Designing a minibinder against a Streptomyces SCP domain-containing protein

Target sequence: MTTTAPERQRLTSQTWSGHWHGFGPWVGPPETYAKEGNRRPAHPIQPAPESDCASRYREAASEFATGSVPPLMTGHWLLKRGQATRARTWTDCGDAVGWLKQHYIGNPPFERTDGLPAYAGLDVTLAYALDVLPRGVDVSCVHYTQSRGLFSASVVCCPNLHHPDLACPLPPA

Starting binder, 65 residues: MRTRKARYRGRLYYAMIDLPDDEDGMGSLQLLPIDPDDYGDPIILHESRRELKRYIEEEDIEFID

A model of the two together, with the target as the first chain:
């Protein structure tokens, strides 16, 4: 997983300052990850409380907020406010990258029987995260494990450059 | 469900794409390898519609569904 988007360095990532939250890890079927509807938040404009769709809206919003499936847009993890924790909130980028390393190692990628690498590997993944997280770019590690489950772990920048109006779910101490 | 299939560098992927109406609006492109015997790195991009469309064209990502 080291394929997150190149940075727009001449806009705001050069001046970004903030902290990081870790989300996941998630391990599950790739078919679940491929279902976009389960990975999108509820529409930002709520229906009127008495409308026919108000109950469905609240159920969808609750399912997204409590669901463990990674969001389609990595910064939307910040909407899952109850999933932020003190243990996964950092003001030191190295601590955030250490958390990624721990879960990568605990959920290692599938190894090909022919000996050729299937993925760029741990060192490339961590080097990318160390480079982009201080500039406000989110990182999402995604790979198949040996059991063919899909692993995902994410570090999300707060404030978020892609979603600047999303509130911090758990301010650092 | 909007998930599509794509071919990229000879491999098959689930293609999860979200393109906003506005050219400068933020979107998403995610390619997740399908073939368990020929995995490649996933691609996960969060960029403007303009940049995502340029990336799809420049990288020659072929949607096949």

The target is an SCP domain-containing protein from Streptomyces, or possibly one domain of it. Its site includes a helical stretch bearing Tyr33, Ala34, Glu36 and Arg39, loop residues Leu72 and Met73, and strand residues Val142, Tyr144 and Leu150. The binder meets it with three strands and nearby loops. All structures and outcomes here are computed predictions, and real binding may differ.

Each mutant is made from, and compared with, the best design so far, called the parent sequence.

Q: Binder Gln30, on strand 3, hydrogen-bonds to target Tyr33, Arg39 and the backbone of Leu72. What does Q30R do?

A: The mutant underperforms the parent sequence in silico by a wide margin and is dropped. No reliable complex is predicted, plausibly because the new positive charge would face target Arg39.

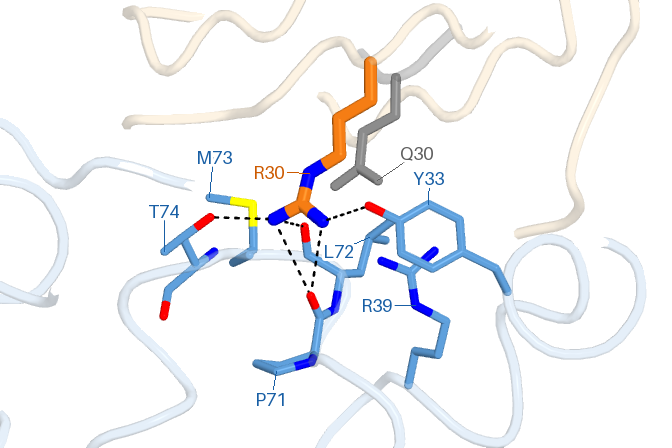
Q30R, with the old side chain gray, the new one orange, and target residues including Tyr33, Arg39 and Leu72 blue. These views use one predicted model apiece and draw its polar contacts as dashes; the discussion ignores those that don't recur across predictions.

Q: On strand 2, binder Met16 lies against target Tyr33, Ala34 and Glu36. How does M16R fare?

A: It greatly underperforms in silico, so methionine stays. The binder's placement becomes uncertain. A charged group is probably costly to bury against the target's tyrosine ring and alanine methyl, even with a glutamate nearby.

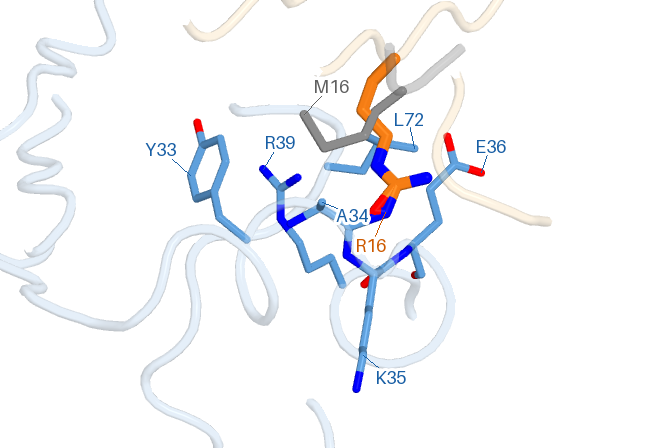
M16R beside target Tyr33, Ala34 and Glu36.

Q: Binder Leu32, on strand 3, nestles among target Pro30, Tyr144 and Leu150. What follows from L32W?

A: In silico, the mutant heavily underperforms and is discarded. It has no dependable docked position. Tryptophan is hydrophobic like these neighbors, but its double ring may be too large for the space.

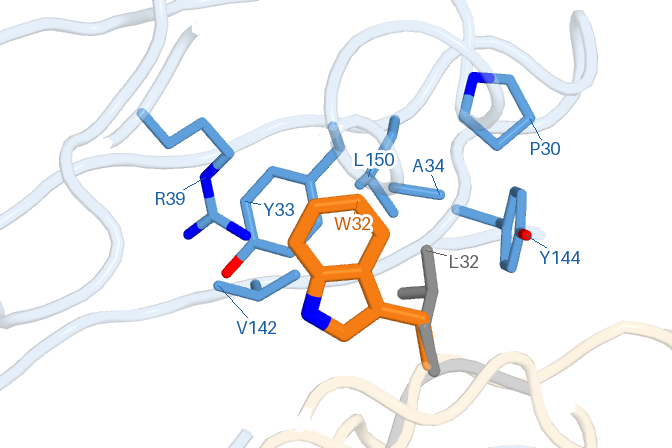
L32W laid onto the parent's pose, with target Pro30, Tyr144 and Leu150.

Q: Binder Ile44, on strand 4, touches target Val142. What happens with I44V?

A: Valine underperforms isoleucine in silico, and the parent sequence stands. The predicted arrangement is unreliable. With one carbon fewer, valine may not reach far enough to maintain this hydrophobic contact.

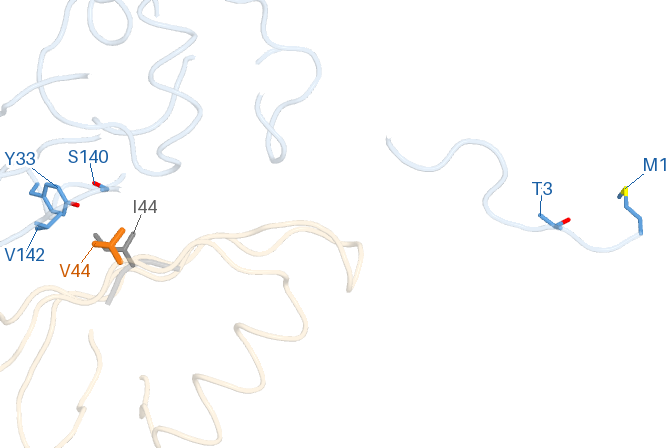
I44V near target Ser140 and Val142.

Q: Binder Asp18, on strand 2, forms a salt bridge with target Arg40. What is the effect of D18P?

A: This substitution underperforms in silico and is not kept. Its contacts cannot be read with confidence. Proline removes the charge and a backbone hydrogen-bond donor, so it could both cost the salt bridge and distort the strand.

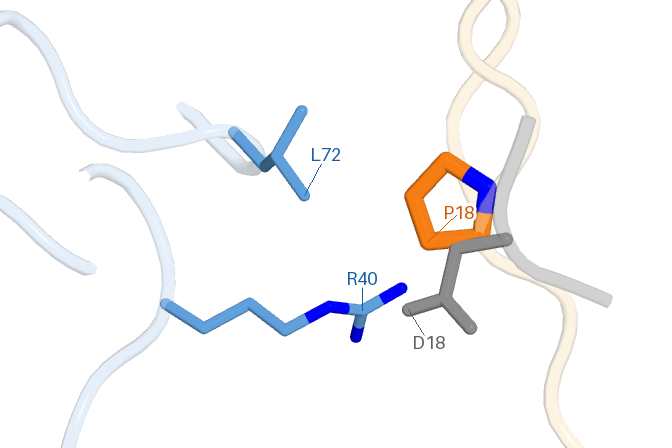
D18P with target Arg40 and Leu72.

Q: Binder Met26, on strand 3, rests against target Met73 and His162. How does M26I compare?

A: It outperforms the parent sequence in silico and takes its place. Isoleucine touches the same target residues, so the contacts alone do not explain the gain. Its beta-branched side chain favors strands and may steady this part of the binder.

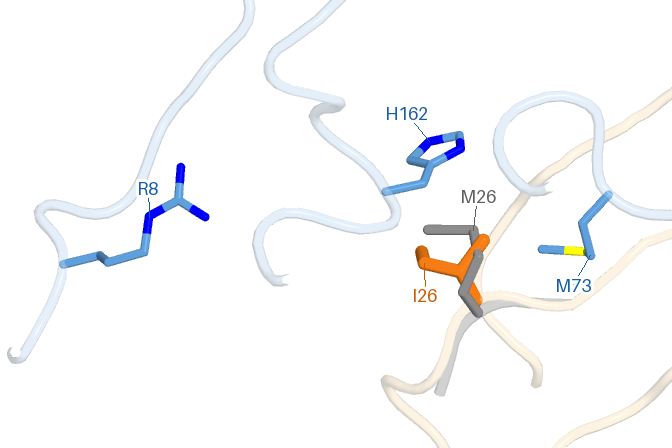
M26I beside target Met73 and His162.

Q: Binder Met16 still contacts target Tyr33, Ala34 and Glu36. What comes of M16F?

A: The mutant strongly underperforms in silico and is set aside. No convincing complex emerges. Phenylalanine is also nonpolar, which suggests that shape matters here: a rigid ring may not follow the target helix as methionine can.

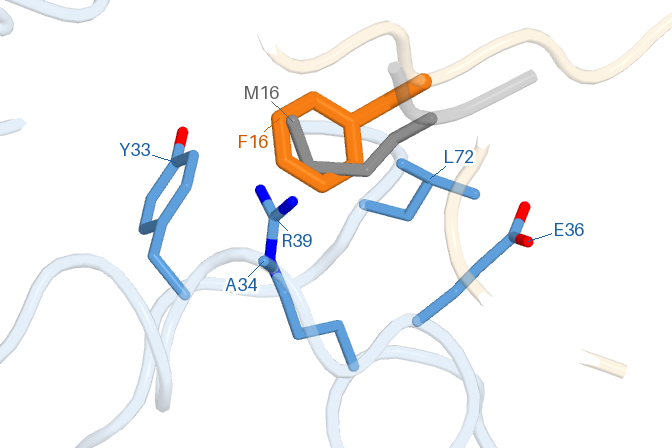
M16F with target Tyr33, Ala34 and Glu36.

Q: Binder Tyr14, on strand 2, leans on target Ala34. How does Y14M do?

A: Methionine underperforms by a large margin in silico, and tyrosine remains. The binder is no longer placed reliably. A flat ring may cover the small alanine in a way that a thin, flexible chain cannot.

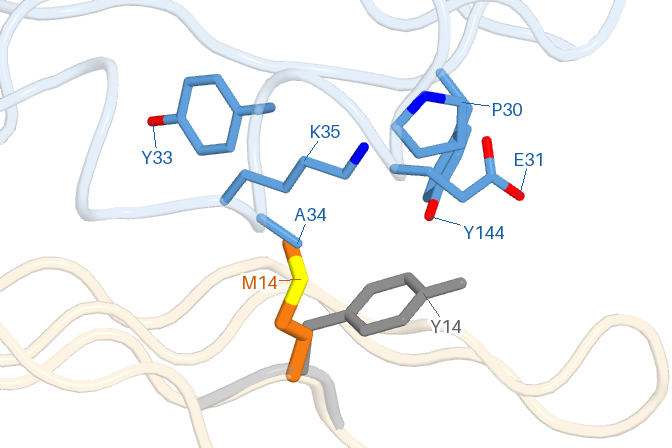
Y14M overlaid on the parent's pose, near target Pro30, Glu31 and Ala34.

Q: In the current parent sequence, binder loop residue Tyr39 lies against target Arg112. What does Y39W bring?

A: It sharply underperforms in silico and is rejected, with no trustworthy structure of the complex. Either ring can stack on arginine, so that contact does not explain the result. The added bulk or lost hydroxyl may matter.

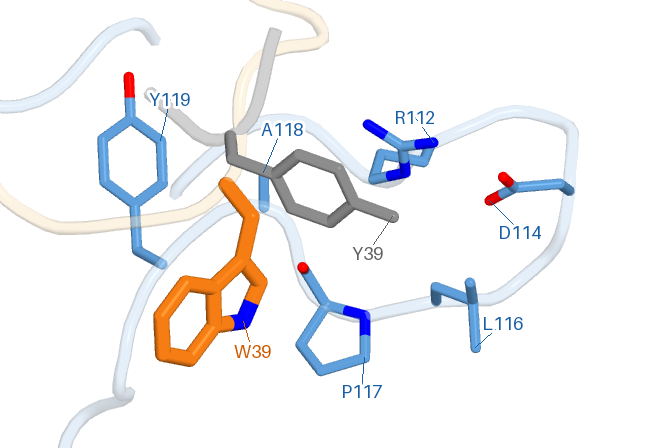
Y39W near target Arg112, Ala118 and Tyr119.

Q: What about M16I, at the binder position facing target Tyr33, Ala34 and Glu36?

A: In silico it underperforms severely, leaving the parent sequence unchanged. The interface is unresolved. Isoleucine is about as large as methionine but shorter and branched near the backbone, so it probably fits this surface differently.

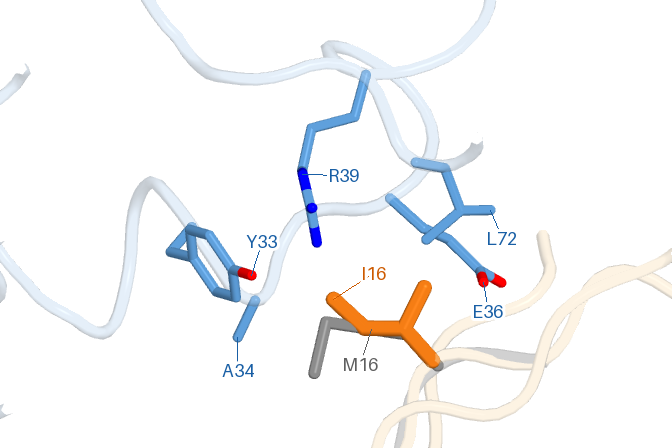
M16I laid onto the parent's pose, with target Tyr33, Ala34 and Glu36.

Q: Y14I puts a branched side chain where the binder's tyrosine meets target Ala34. What is the result?

A: The mutant greatly underperforms in silico and goes no further. Its position on the target is uncertain. Being hydrophobic and suited to a strand is apparently not enough to replace tyrosine.

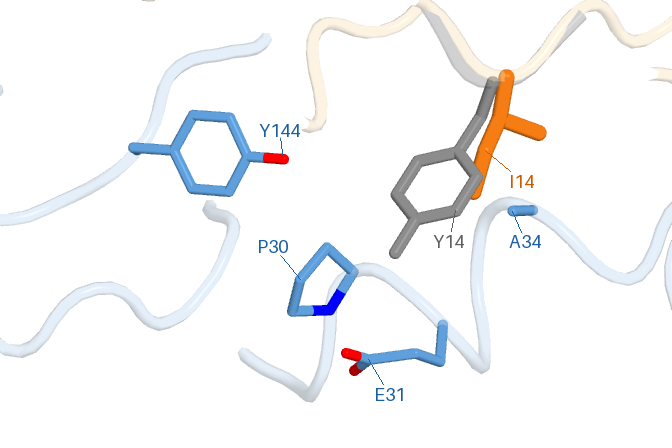
Y14I superimposed on the parent's pose, near target Pro30 and Ala34.

Q: How does M16W, replacing the binder's methionine against target Tyr33, Ala34 and Glu36, turn out?

A: Tryptophan heavily underperforms in silico and is dropped. No clear binding arrangement is predicted. As with phenylalanine, a broad, rigid side chain may crowd the target helix.

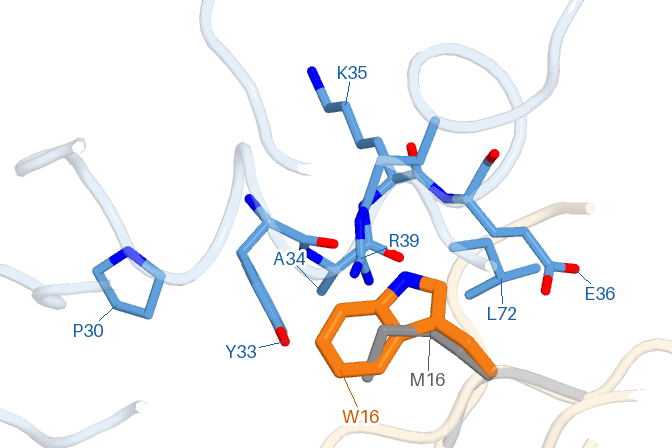
M16W overlaid on the parent's pose, beside target Tyr33, Ala34 and Glu36.

Q: Binder Leu32 contacts target Pro30, Tyr144 and Leu150. Where does L32G lead?

A: It underperforms in silico by a wide margin, so leucine stays. The complex cannot be modelled with confidence. Glycine likely leaves the hydrophobic patch uncovered and loosens the strand. Together with L32W, this points to a need for intermediate size.

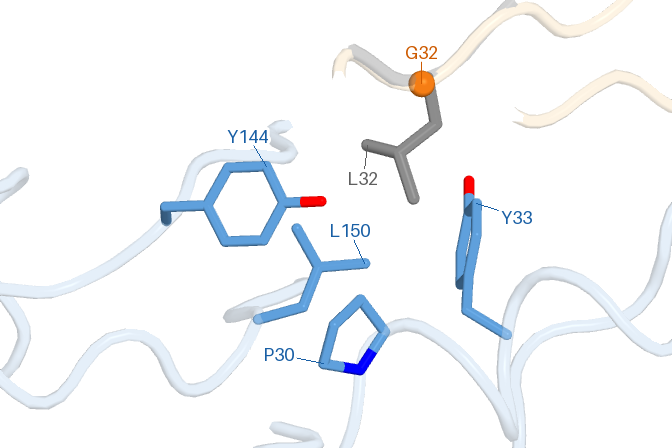
L32G laid onto the parent's pose, among target Pro30, Tyr144 and Leu150.

Q: Binder Ser28, on strand 3, hydrogen-bonds to the backbone of target Leu72. What happens with S28A?

A: The mutant outperforms in silico by a wide margin and becomes the parent sequence. Alanine gives up the hydrogen bond and sits against target Leu72 and Met73, whose nonpolar side chains probably suit a methyl better than a hydroxyl. Elsewhere, binder Arg4 and Asp38 gain salt bridges to target Glu36 and Arg112, respectively, while binder Pro36 loses contact with target Arg148.

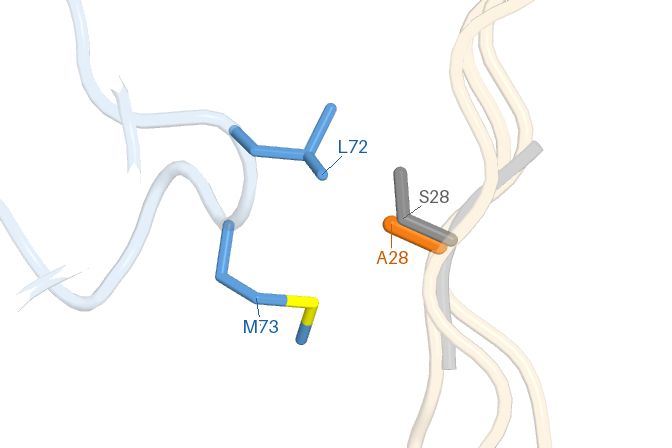
S28A beside target Leu72 and Met73.

Q: Binder Tyr14 still rests on target Ala34. How does Y14E fare?

A: Glutamate strongly underperforms in silico and is not retained. The prediction gives no dependable interface. A carboxylate prefers water and is probably a poor replacement for a ring lying over a methyl group.

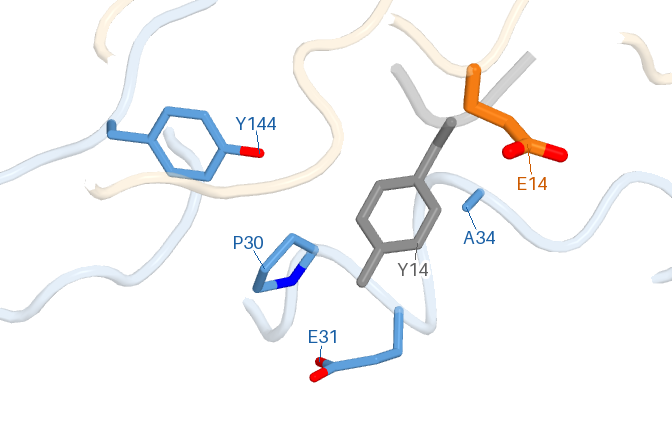
Y14E near target Pro30, Glu31 and Ala34.

Q: With Ala28 now in the binder, its Met16 continues to touch target Tyr33, Ala34 and Glu36. What does M16F do in this background?

A: Again it greatly underperforms in silico and is discarded, with no reliable placement. The gain at binder position 28 apparently does not compensate for a ring here.

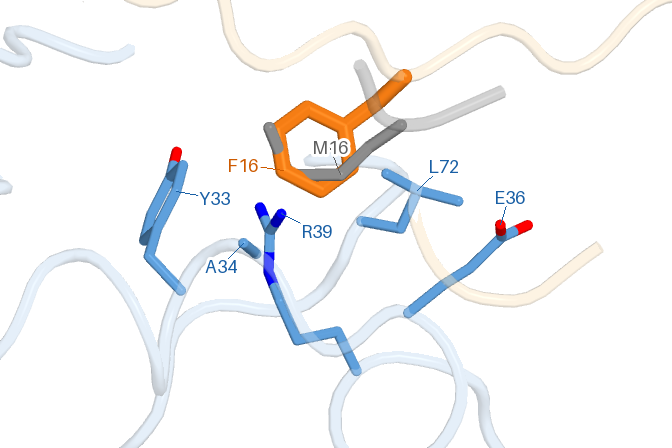
M16F beside target Tyr33, Ala34, Glu36 and Leu72.

Q: Y14K places a positive charge where the binder's tyrosine touches target Ala34. How does it compare?

A: In silico, lysine underperforms severely, and tyrosine is kept. The docking is uncertain. Both charges and two nonaromatic hydrophobic residues have now fared poorly, suggesting that the shared problem is loss of the tyrosine ring.

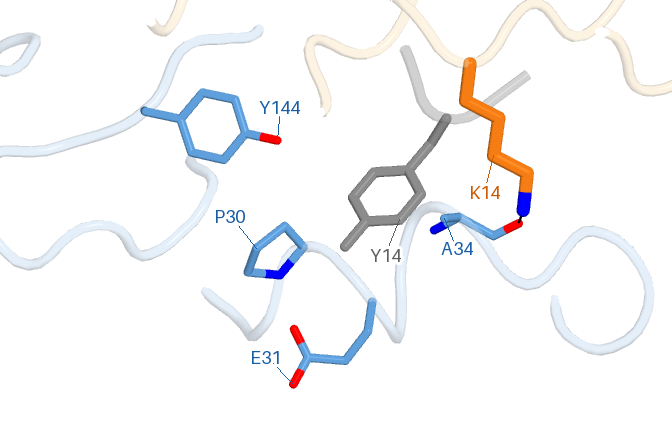
Y14K with target Pro30, Glu31 and Ala34.

Q: Binder Gln30 hydrogen-bonds to target Tyr33, Arg39 and the Leu72 backbone, and also rests against that leucine. What is the effect of Q30E?

A: This mutant outperforms the parent sequence in silico and is carried forward. Glutamate keeps the hydrogen bond to target Tyr33, lies against it and forms a salt bridge with target Arg39, while the Leu72 contacts disappear. Binder Leu32 also gains contact with target Tyr33, and binder Asp38 loses its salt bridge to target Arg112. Charge pairing is the likely benefit, consistent with the opposite result for Q30R.

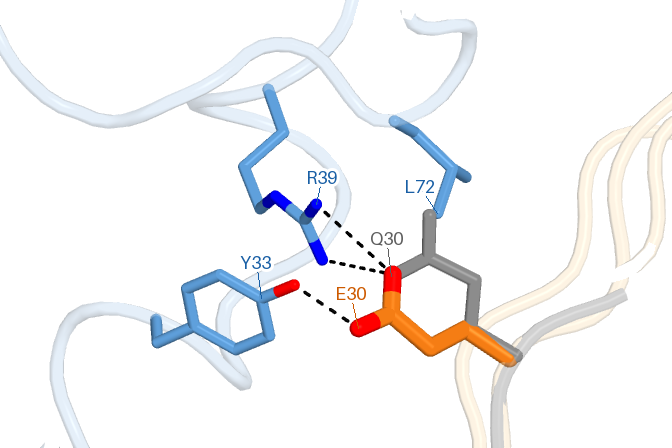
Q30E with target Tyr33, Arg39 and Leu72.

The best design combines M26I, S28A and Q30E. It far outperforms the starting binder in silico, and its interface is predicted with confidence.

Final sequence: MRTRKARYRGRLYYAMIDLPDDEDGIGALELLPIDPDDYGDPIILHESRRELKRYIEEEDIEFID

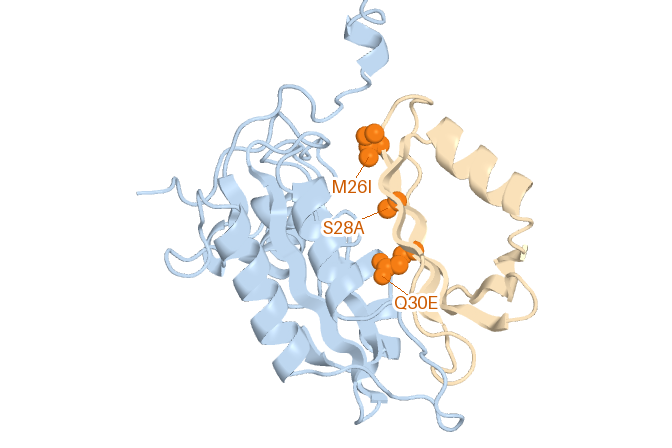
The whole final complex, with the target pale blue, the binder pale orange and the side chains that differ from the start as orange spheres.

Against this target, the predictions favor a binder whose strand 3 pairs compact nonpolar side chains with a well-placed negative charge. That means isoleucine at 26 by target His162, alanine at 28 against target Leu72, glutamate at 30 facing target Arg39 and Tyr33, and a medium-sized leucine at 32 among target Tyr33, Tyr144 and Leu150. On strand 2, they favor aromatic Tyr14 over target Ala34 and slender, flexible Met16 along the target helix. On strand 4, isoleucine is preferred to valine at 44, against target Val142.

The predictions disfavor arginine at binder position 30, a much larger or smaller residue at 32, nonaromatic replacements at 14, and arginine, isoleucine or aromatic rings at 16. They also argue against proline at 18 and tryptophan at 39.